Some protein surfaces offer a binder one obvious foothold, but this one offers a mixture. It is a helical face lined with acidic side chains, with greasy residues and a tryptophan set between them, and beside it a loop whose backbone is open to hydrogen bonds. A binder has to bury the grease, answer the negative charge and follow the loop closely, all at once.

The target is ribonuclease YqcG from Bacillota, and the binder is a nanobody. Everything below about structure or binding is a structure prediction model's reasonable guess, and nothing was measured in a lab.

Target, ribonuclease YqcG: MFKGTEGVSKPKPYSKNRPSYRKGQVDEVWENAKDTLTGKVYDPTGKEITWDKTKPRNGQWDMGHIPGEKYSEIHELYMDGTITKKEFLEWYKNSKNYRPELPSTNRGHKYE
Starting nanobody: EVQLVESGGGLVQPGGSLRLSCVGSGRSVFLLPMGWYRQAPGQEPEFLARIRYLGETSYADSVKGRFTISRDLAKSTVYLQMDYLKPEDTAVYYCNAQRGRRSEQAWGQGTQVTVSS

Residues are numbered sequentially along each chain. In the starting model, the nanobody's first binding loop (CDR1) placed L31 against the target's I74 and W91, and L32 against L77. In the second loop (CDR2), R52 hydrogen-bonded to the backbone of target T82 and formed a salt bridge with E87, Y53 lay on E87 and W91, and L54 covered K86, E87 and E90. In the third (CDR3), the backbone of G100 hydrogen-bonded to T82. Each round edited the best design so far, the parent.

Round 1 made the edit S103G, in CDR3. The binding call was unchanged relative to the parent. Neither the old serine nor the new glycine had a steady contact with the target. Nearby, binder R99 gained a salt bridge with target D80, and R101 a backbone-to-backbone hydrogen bond with the same residue, yet the prediction did not move, and the contacts don't say why. The starting design stayed the parent.

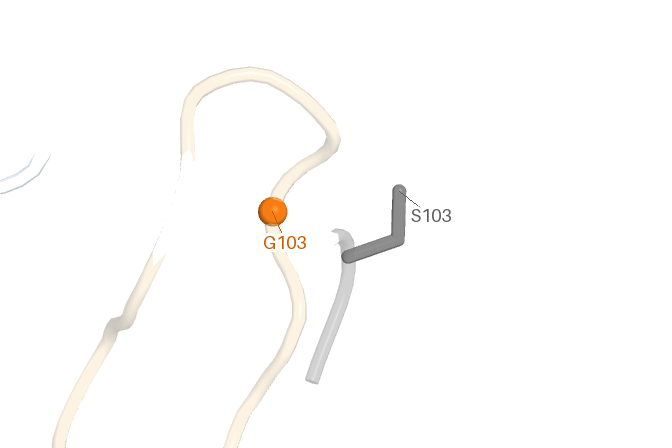
S103G in close-up, with the old side chain in gray and the new one in orange; target residues, blue in these views, are too far away to be drawn here. Here and below, any dashes link polar atoms that lie close in one sampled model; some don't hold up in repeat predictions, and the text doesn't count them.

Round 2 combined L31F and M34Q, both in CDR1. Together they were predicted to be favorable for binding. L31 had touched target I74 and W91; F31 covered those two plus E69 and L77. Position 34 had no steady contact before or after. The larger greasy side chain's wider reach is a plausible reason for the gain, though the pair was never split. This double variant became the parent.

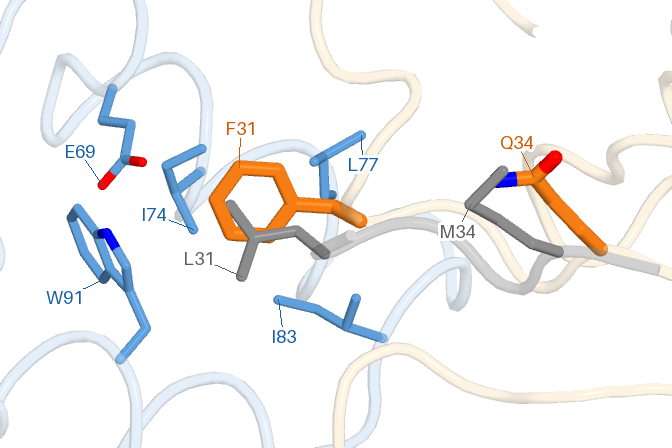
L31F and M34Q in close-up, with target residues E69, I74, L77, I83 and W91.

Round 3 combined P33A in CDR1 with G100R in CDR3. This variant may well bind the target far less tightly than the parent, by the model's estimate. P33 had only grazed target T82, while G100 had held T82 through a backbone hydrogen bond. With both edits in place, the model could no longer dock the nanobody with confidence, so there are no new contacts to read. Arginine's bulk, where glycine had none, may have been hard to fit. The parent stayed.

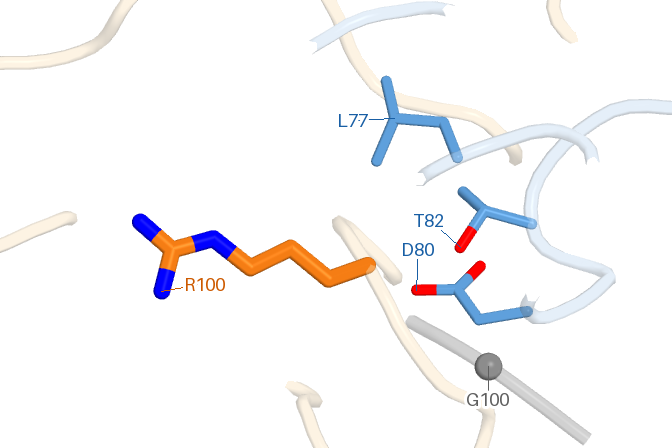
G100R in close-up, laid onto the earlier design's pose, with target residues L77, D80 and T82.

Round 4 made the edit Y53K, in CDR2. With it, the binder was predicted to bind the target worse. Y53 had rested on target E87 and W91; K53 kept E87 but lost W91. Lysine's positive charge might seem welcome beside a glutamate, but the model showed no salt bridge, and the loss of an aromatic ring against the tryptophan probably cost more. The parent stayed.

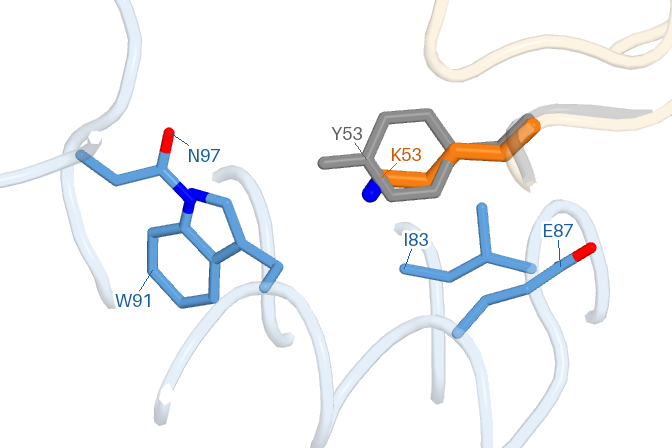
Y53K in close-up, with target residues I83, E87, W91 and N97.

Round 5 combined F31L in CDR1 with R99G in CDR3. Predicted binding to the target came out as a loss relative to the parent. L31 kept I74 and W91 but gave up E69 and L77. R99 had made light contact with target L77, D80 and T82, and G99 kept only a light touch on T82. Less greasy cover at one position and a missing positive charge near D80 at the other could each have contributed, and this round can't separate them. The parent stayed.

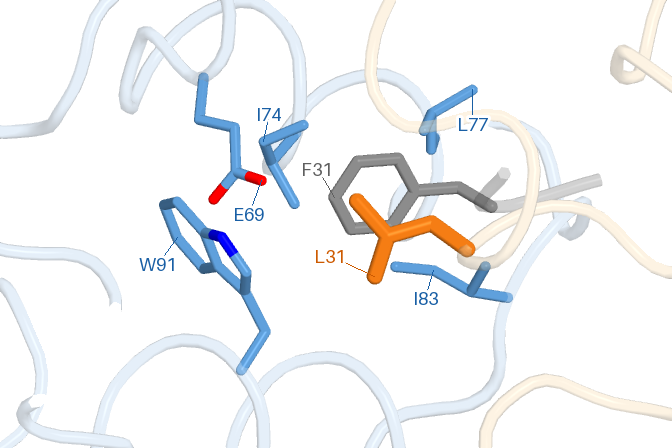
F31L in close-up, with target residues E69, I74, L77, I83 and W91.

Round 6 made the edit Y53N. The binding call was strongly weakened relative to the parent. The tyrosine's contacts with target E87 and W91 had no reliable replacement, because the model lost confidence in where the nanobody sits. Asparagine is short and polar, with no ring to lay against W91, which is the likeliest reason. The parent stayed.

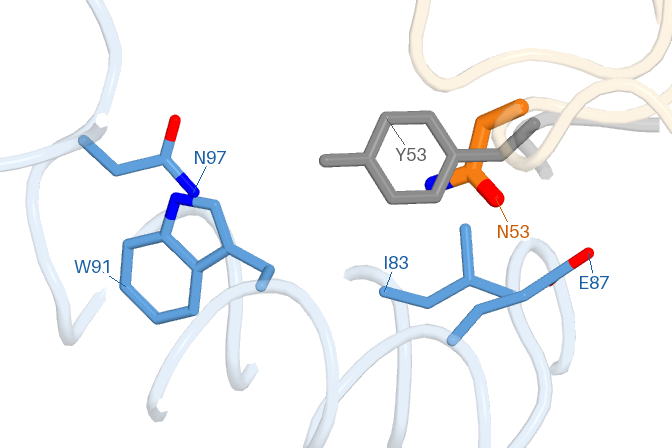
Y53N in close-up, with target residues I83, E87, W91 and N97.

Round 7 made the edit Q98L, in CDR3. It was predicted to be neutral for binding. Both the glutamine and the leucine made only slight contact with target T82. With so little resting on this side chain, trading a polar group for a greasy one probably had little to act on. The parent stayed.

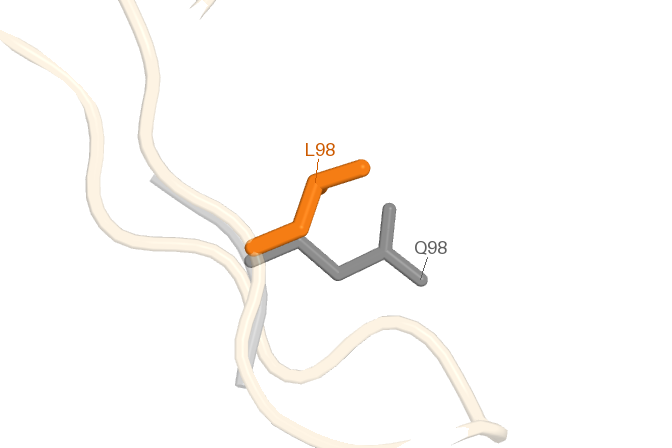
Q98L in close-up, with no target residue near enough to be drawn.

Round 8 combined R52P and L54P, both in CDR2. This variant may well bind the target far less tightly than the parent, according to the model. R52 had supplied a hydrogen bond to the backbone of T82 and a salt bridge with E87, while L54 had packed on E87 and E90. The prediction gave no trustworthy placement for the double variant. Proline has no charge to offer E87, which may explain part of the loss, but the two edits can't be told apart. The parent stayed.

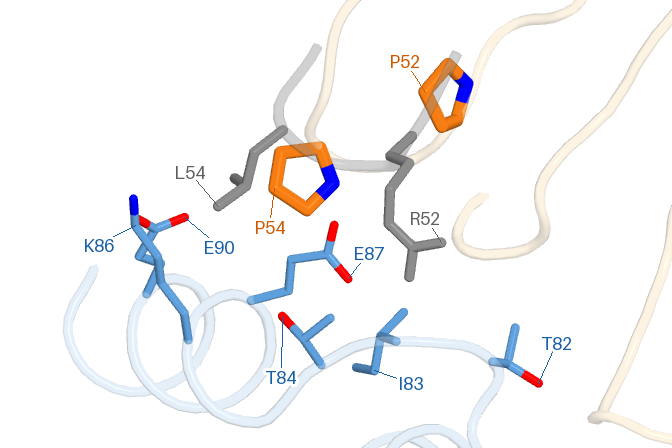
R52P and L54P in close-up, with target residues T82, I83, T84, K86, E87 and E90.

Round 9 made the edit R52K. With it, the binder was predicted to bind the target worse. K52 kept the positive charge but lost both the hydrogen bond to T82's backbone and the salt bridge with E87, leaving faint contact with T84 and E87. Elsewhere, binder S28 gained a hydrogen bond to the backbone of target G68 and R99 packed on L77, while R101 lost its backbone bond with D80. It seems that charge alone does not replace arginine here. The parent stayed.

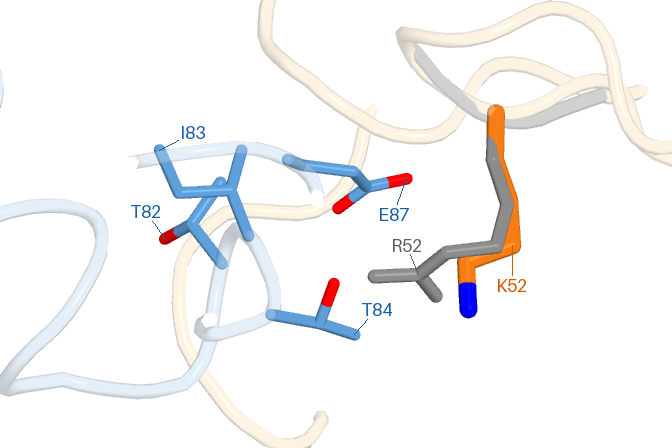
R52K in close-up, with target residues T82, I83, T84 and E87.

Round 10 combined F31L in CDR1 with Y53W in CDR2. Predicted binding to the target was a large loss relative to the parent. F31 had covered E69, I74, L77 and W91, and Y53 had covered E87 and W91. No dependable pose came back for the variant, so its contacts can't explain the result. Tryptophan is aromatic but bulkier than tyrosine, and a poor fit is possible, though F31L may share the blame. The parent stayed.

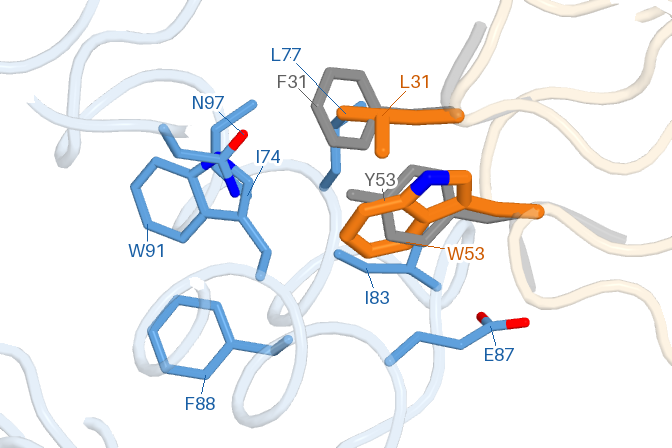
F31L and Y53W in close-up, with target residues I74, L77, I83, E87, F88, W91 and N97.

Round 11 combined S28A in CDR1 with G100L in CDR3. The binding call was strongly weakened relative to the parent. A28 exchanged a light touch on target L77 for light touches on G68 and E69. L100 packed on D80 and G81, but the backbone hydrogen bond from position 100 to T82 was gone. A side chain at 100 may crowd the spot where the backbone needs to come close, though S28A was also present. The parent stayed.

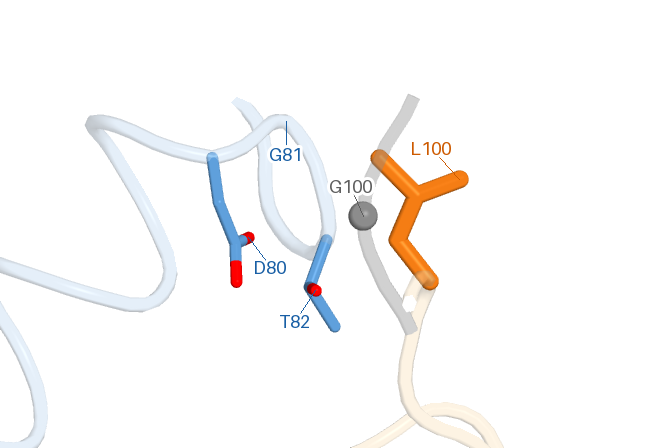
G100L in close-up, with target residues D80, G81 and T82.

Round 12 combined S28L and V29L, neighbors in CDR1. The pair was predicted to be favorable for binding. S28 had only brushed target L77, whereas L28 packed firmly on it, and binder R99 now packed there too. Position 29 had no steady contact either way. Grease meeting grease at L77 is the plausible reason, though V29L can't be ruled out as a contributor. This variant became the parent.

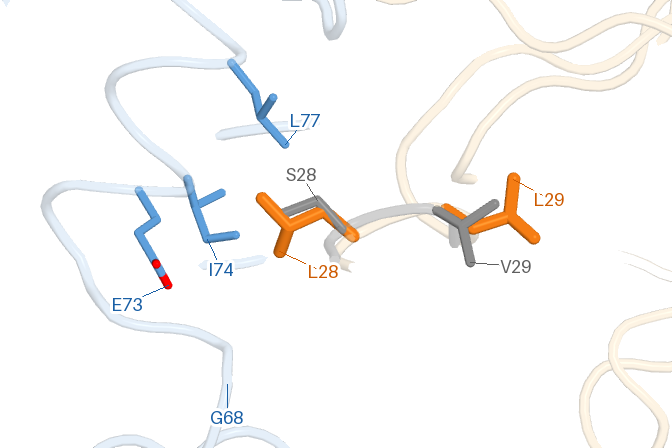
S28L and V29L in close-up, with target residues G68, E73, I74 and L77.

Round 13 combined L28D in CDR1 with Y53F in CDR2. This variant may well bind the target less tightly than the parent, the model suggested. D28 still packed on L77 but put a negative charge near the target's E73. F53 kept E87 and W91 and added I83. Binder L32 and P33 both lost their packing on T82, and R99 lost L77. Repulsion between D28 and E73 is a reasonable suspect, but the effect of removing tyrosine's hydroxyl wasn't isolated. The parent stayed.

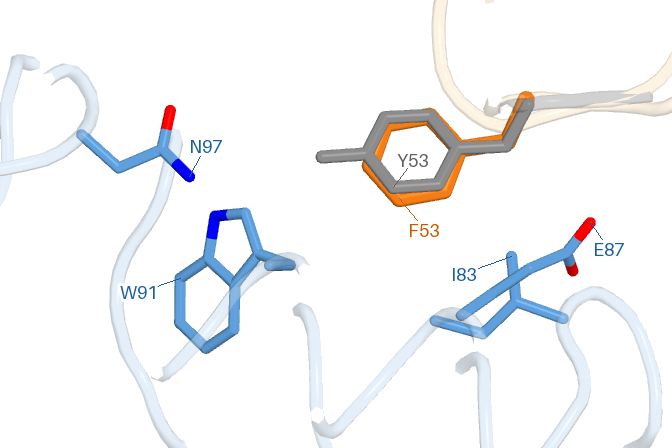
Y53F in close-up, with target residues I83, E87, W91 and N97.

Round 14 made the edit R101Y, in CDR3. With it, the binder was predicted to bind the target equally well. R101 had made light contact with M79, D80 and G81; Y101 showed a backbone-to-backbone hydrogen bond with D80. A bond of that kind doesn't use the side chain, which may be why such a different residue was tolerated. The parent stayed.

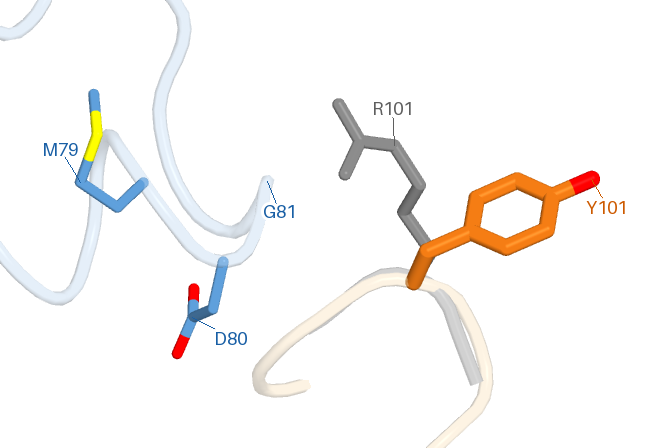
R101Y in close-up, with target residues M79, D80 and G81.

Round 15 combined L54Q in CDR2 with R101G in CDR3. Predicted binding to the target was a loss relative to the parent. Q54 packed on the same E87 and E90 as the leucine had, and G101 kept slight contact with D80, G81 and T82. Binder L32 did lose its packing on T82. These contacts don't clearly explain the drop, and neither edit can be singled out. The parent stayed.

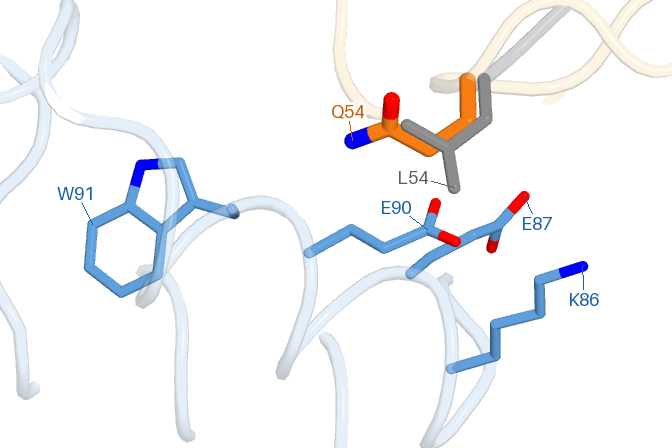
L54Q in close-up, with target residues K86, E87, E90 and W91.

Round 16 made the edit F31I. The binding call was unchanged relative to the parent. I31 held I74 and W91, gave up E69 and L77, and picked up I83. Around it, binder F30 packed on E69 and W91 and L32 moved from T82 to L77, while P33 lost T82 and R99 lost its salt bridge with D80. Isoleucine is still a sizable greasy side chain, so an aromatic ring may not be essential here. The parent stayed.

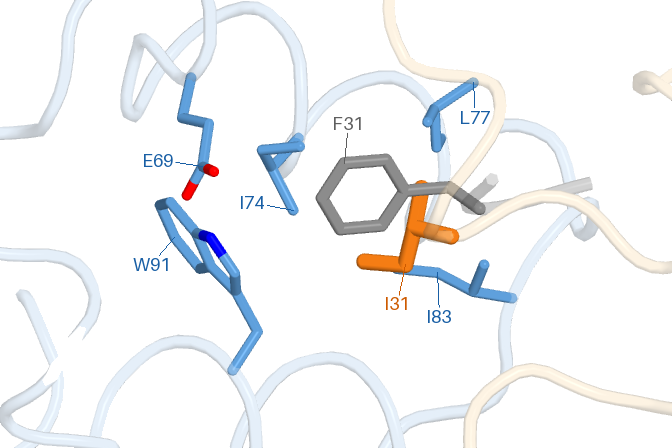
F31I in close-up, with target residues E69, I74, L77, I83 and W91.

Round 17 made the edit F30R, in CDR1. It was predicted to be favorable for binding. F30 had no steady contact in the parent. R30 formed a salt bridge with target E69 and a hydrogen bond to N97. An opposite charge beside a glutamate is the likely reason, and since this was a single edit, the predicted gain belongs to it alone. This variant became the parent.

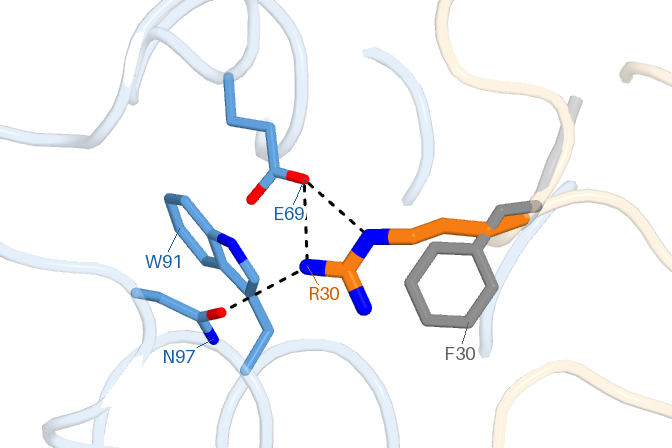
F30R in close-up, with target residues E69, W91 and N97.

Round 18 combined L28S and F31L, both in CDR1. This variant may well bind the target less tightly than the parent, in the model's view. S28 swapped its packing on L77 for a hydrogen bond to the backbone of G68. L31 kept E69, I74 and W91 and gained I83, but it too lost L77. Binder L32 moved onto L77, and R101 lost its backbone bond with D80. Thinner greasy cover is a fair inference, shared between the two edits. The parent stayed.

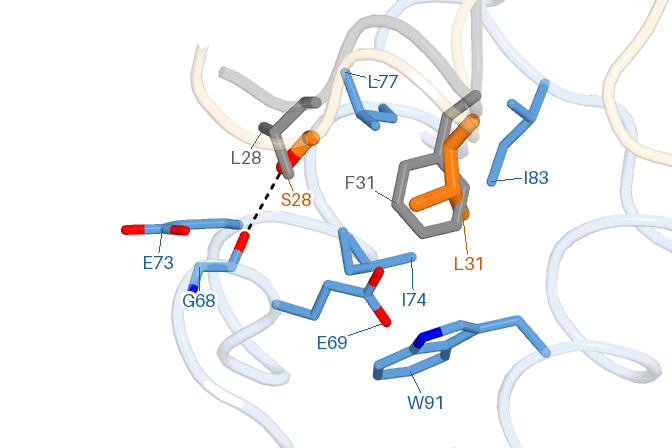
L28S and F31L in close-up, with target residues G68, E69, E73, I74, L77, I83 and W91.

Round 19 combined R30S in CDR1 with L54Y in CDR2. With both, the binder was predicted to bind the target much worse. S30 lost the salt bridge with E69 and the hydrogen bond to N97. Y54 gained hydrogen bonds to the backbone of E90 and W91 and still packed on E90, but it left E87. Losing the charge pairing at position 30 probably hurt, while the share due to L54Y is unknown. The parent stayed.

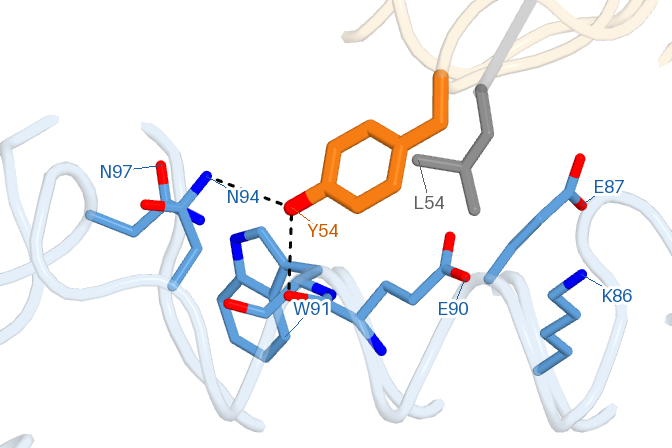
L54Y in close-up, with target residues K86, E87, E90, W91, N94 and N97.

The best design overall was therefore the variant from round 17, which carries S28L, V29L, F30R, L31F and M34Q. Its predicted binding is far better than the start's, and its modelled interface is confident.

Final nanobody: EVQLVESGGGLVQPGGSLRLSCVGSGRLLRFLPQGWYRQAPGQEPEFLARIRYLGETSYADSVKGRFTISRDLAKSTVYLQMDYLKPEDTAVYYCNAQRGRRSEQAWGQGTQVTVSS

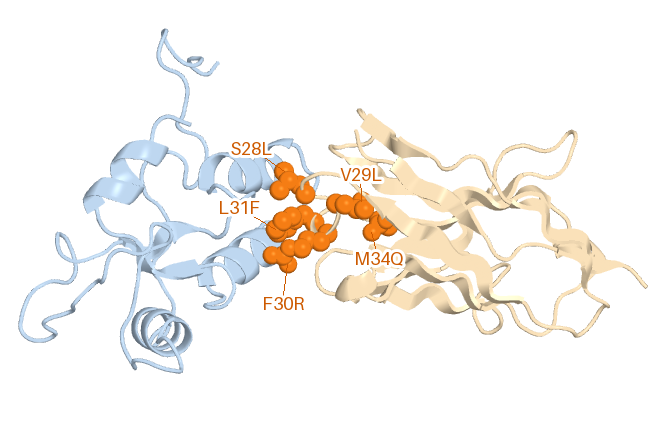
The whole final complex, with the target in pale blue, the nanobody in pale orange and the side chains that differ from the start as orange spheres.

What does this target want from a binder? In CDR2, the predictions favor arginine at 52, where even lysine fell short, and tyrosine at 53, facing E87 and W91. Lysine and asparagine each lost there on their own, and phenylalanine and tryptophan lost in pairs. Leucine at 54 looks worth keeping, though its replacements were only tried alongside other edits.

In CDR1, the predictions favor a positive charge at 30 to meet E69, and a sizable greasy side chain at 31. Phenylalanine and isoleucine came out level there, while leucine lost in every pair that brought it back. Leucine at 28 suits L77, with the caution that it arrived together with V29L.

In CDR3, glycine at 100 appears to matter for the backbone bond to T82. Both larger replacements lost heavily, each with a partner edit. R99 sits well between L77 and D80, though its one replacement was also paired. Positions 98 and 103 tolerated the single edits tried, and 101 accepted tyrosine, though glycine there was part of a losing pair.

The things to avoid are bulk at 100, the loss of the ring at 53, proline in the stretch from 52 to 54 and, more tentatively, negative charge near the acidic helix.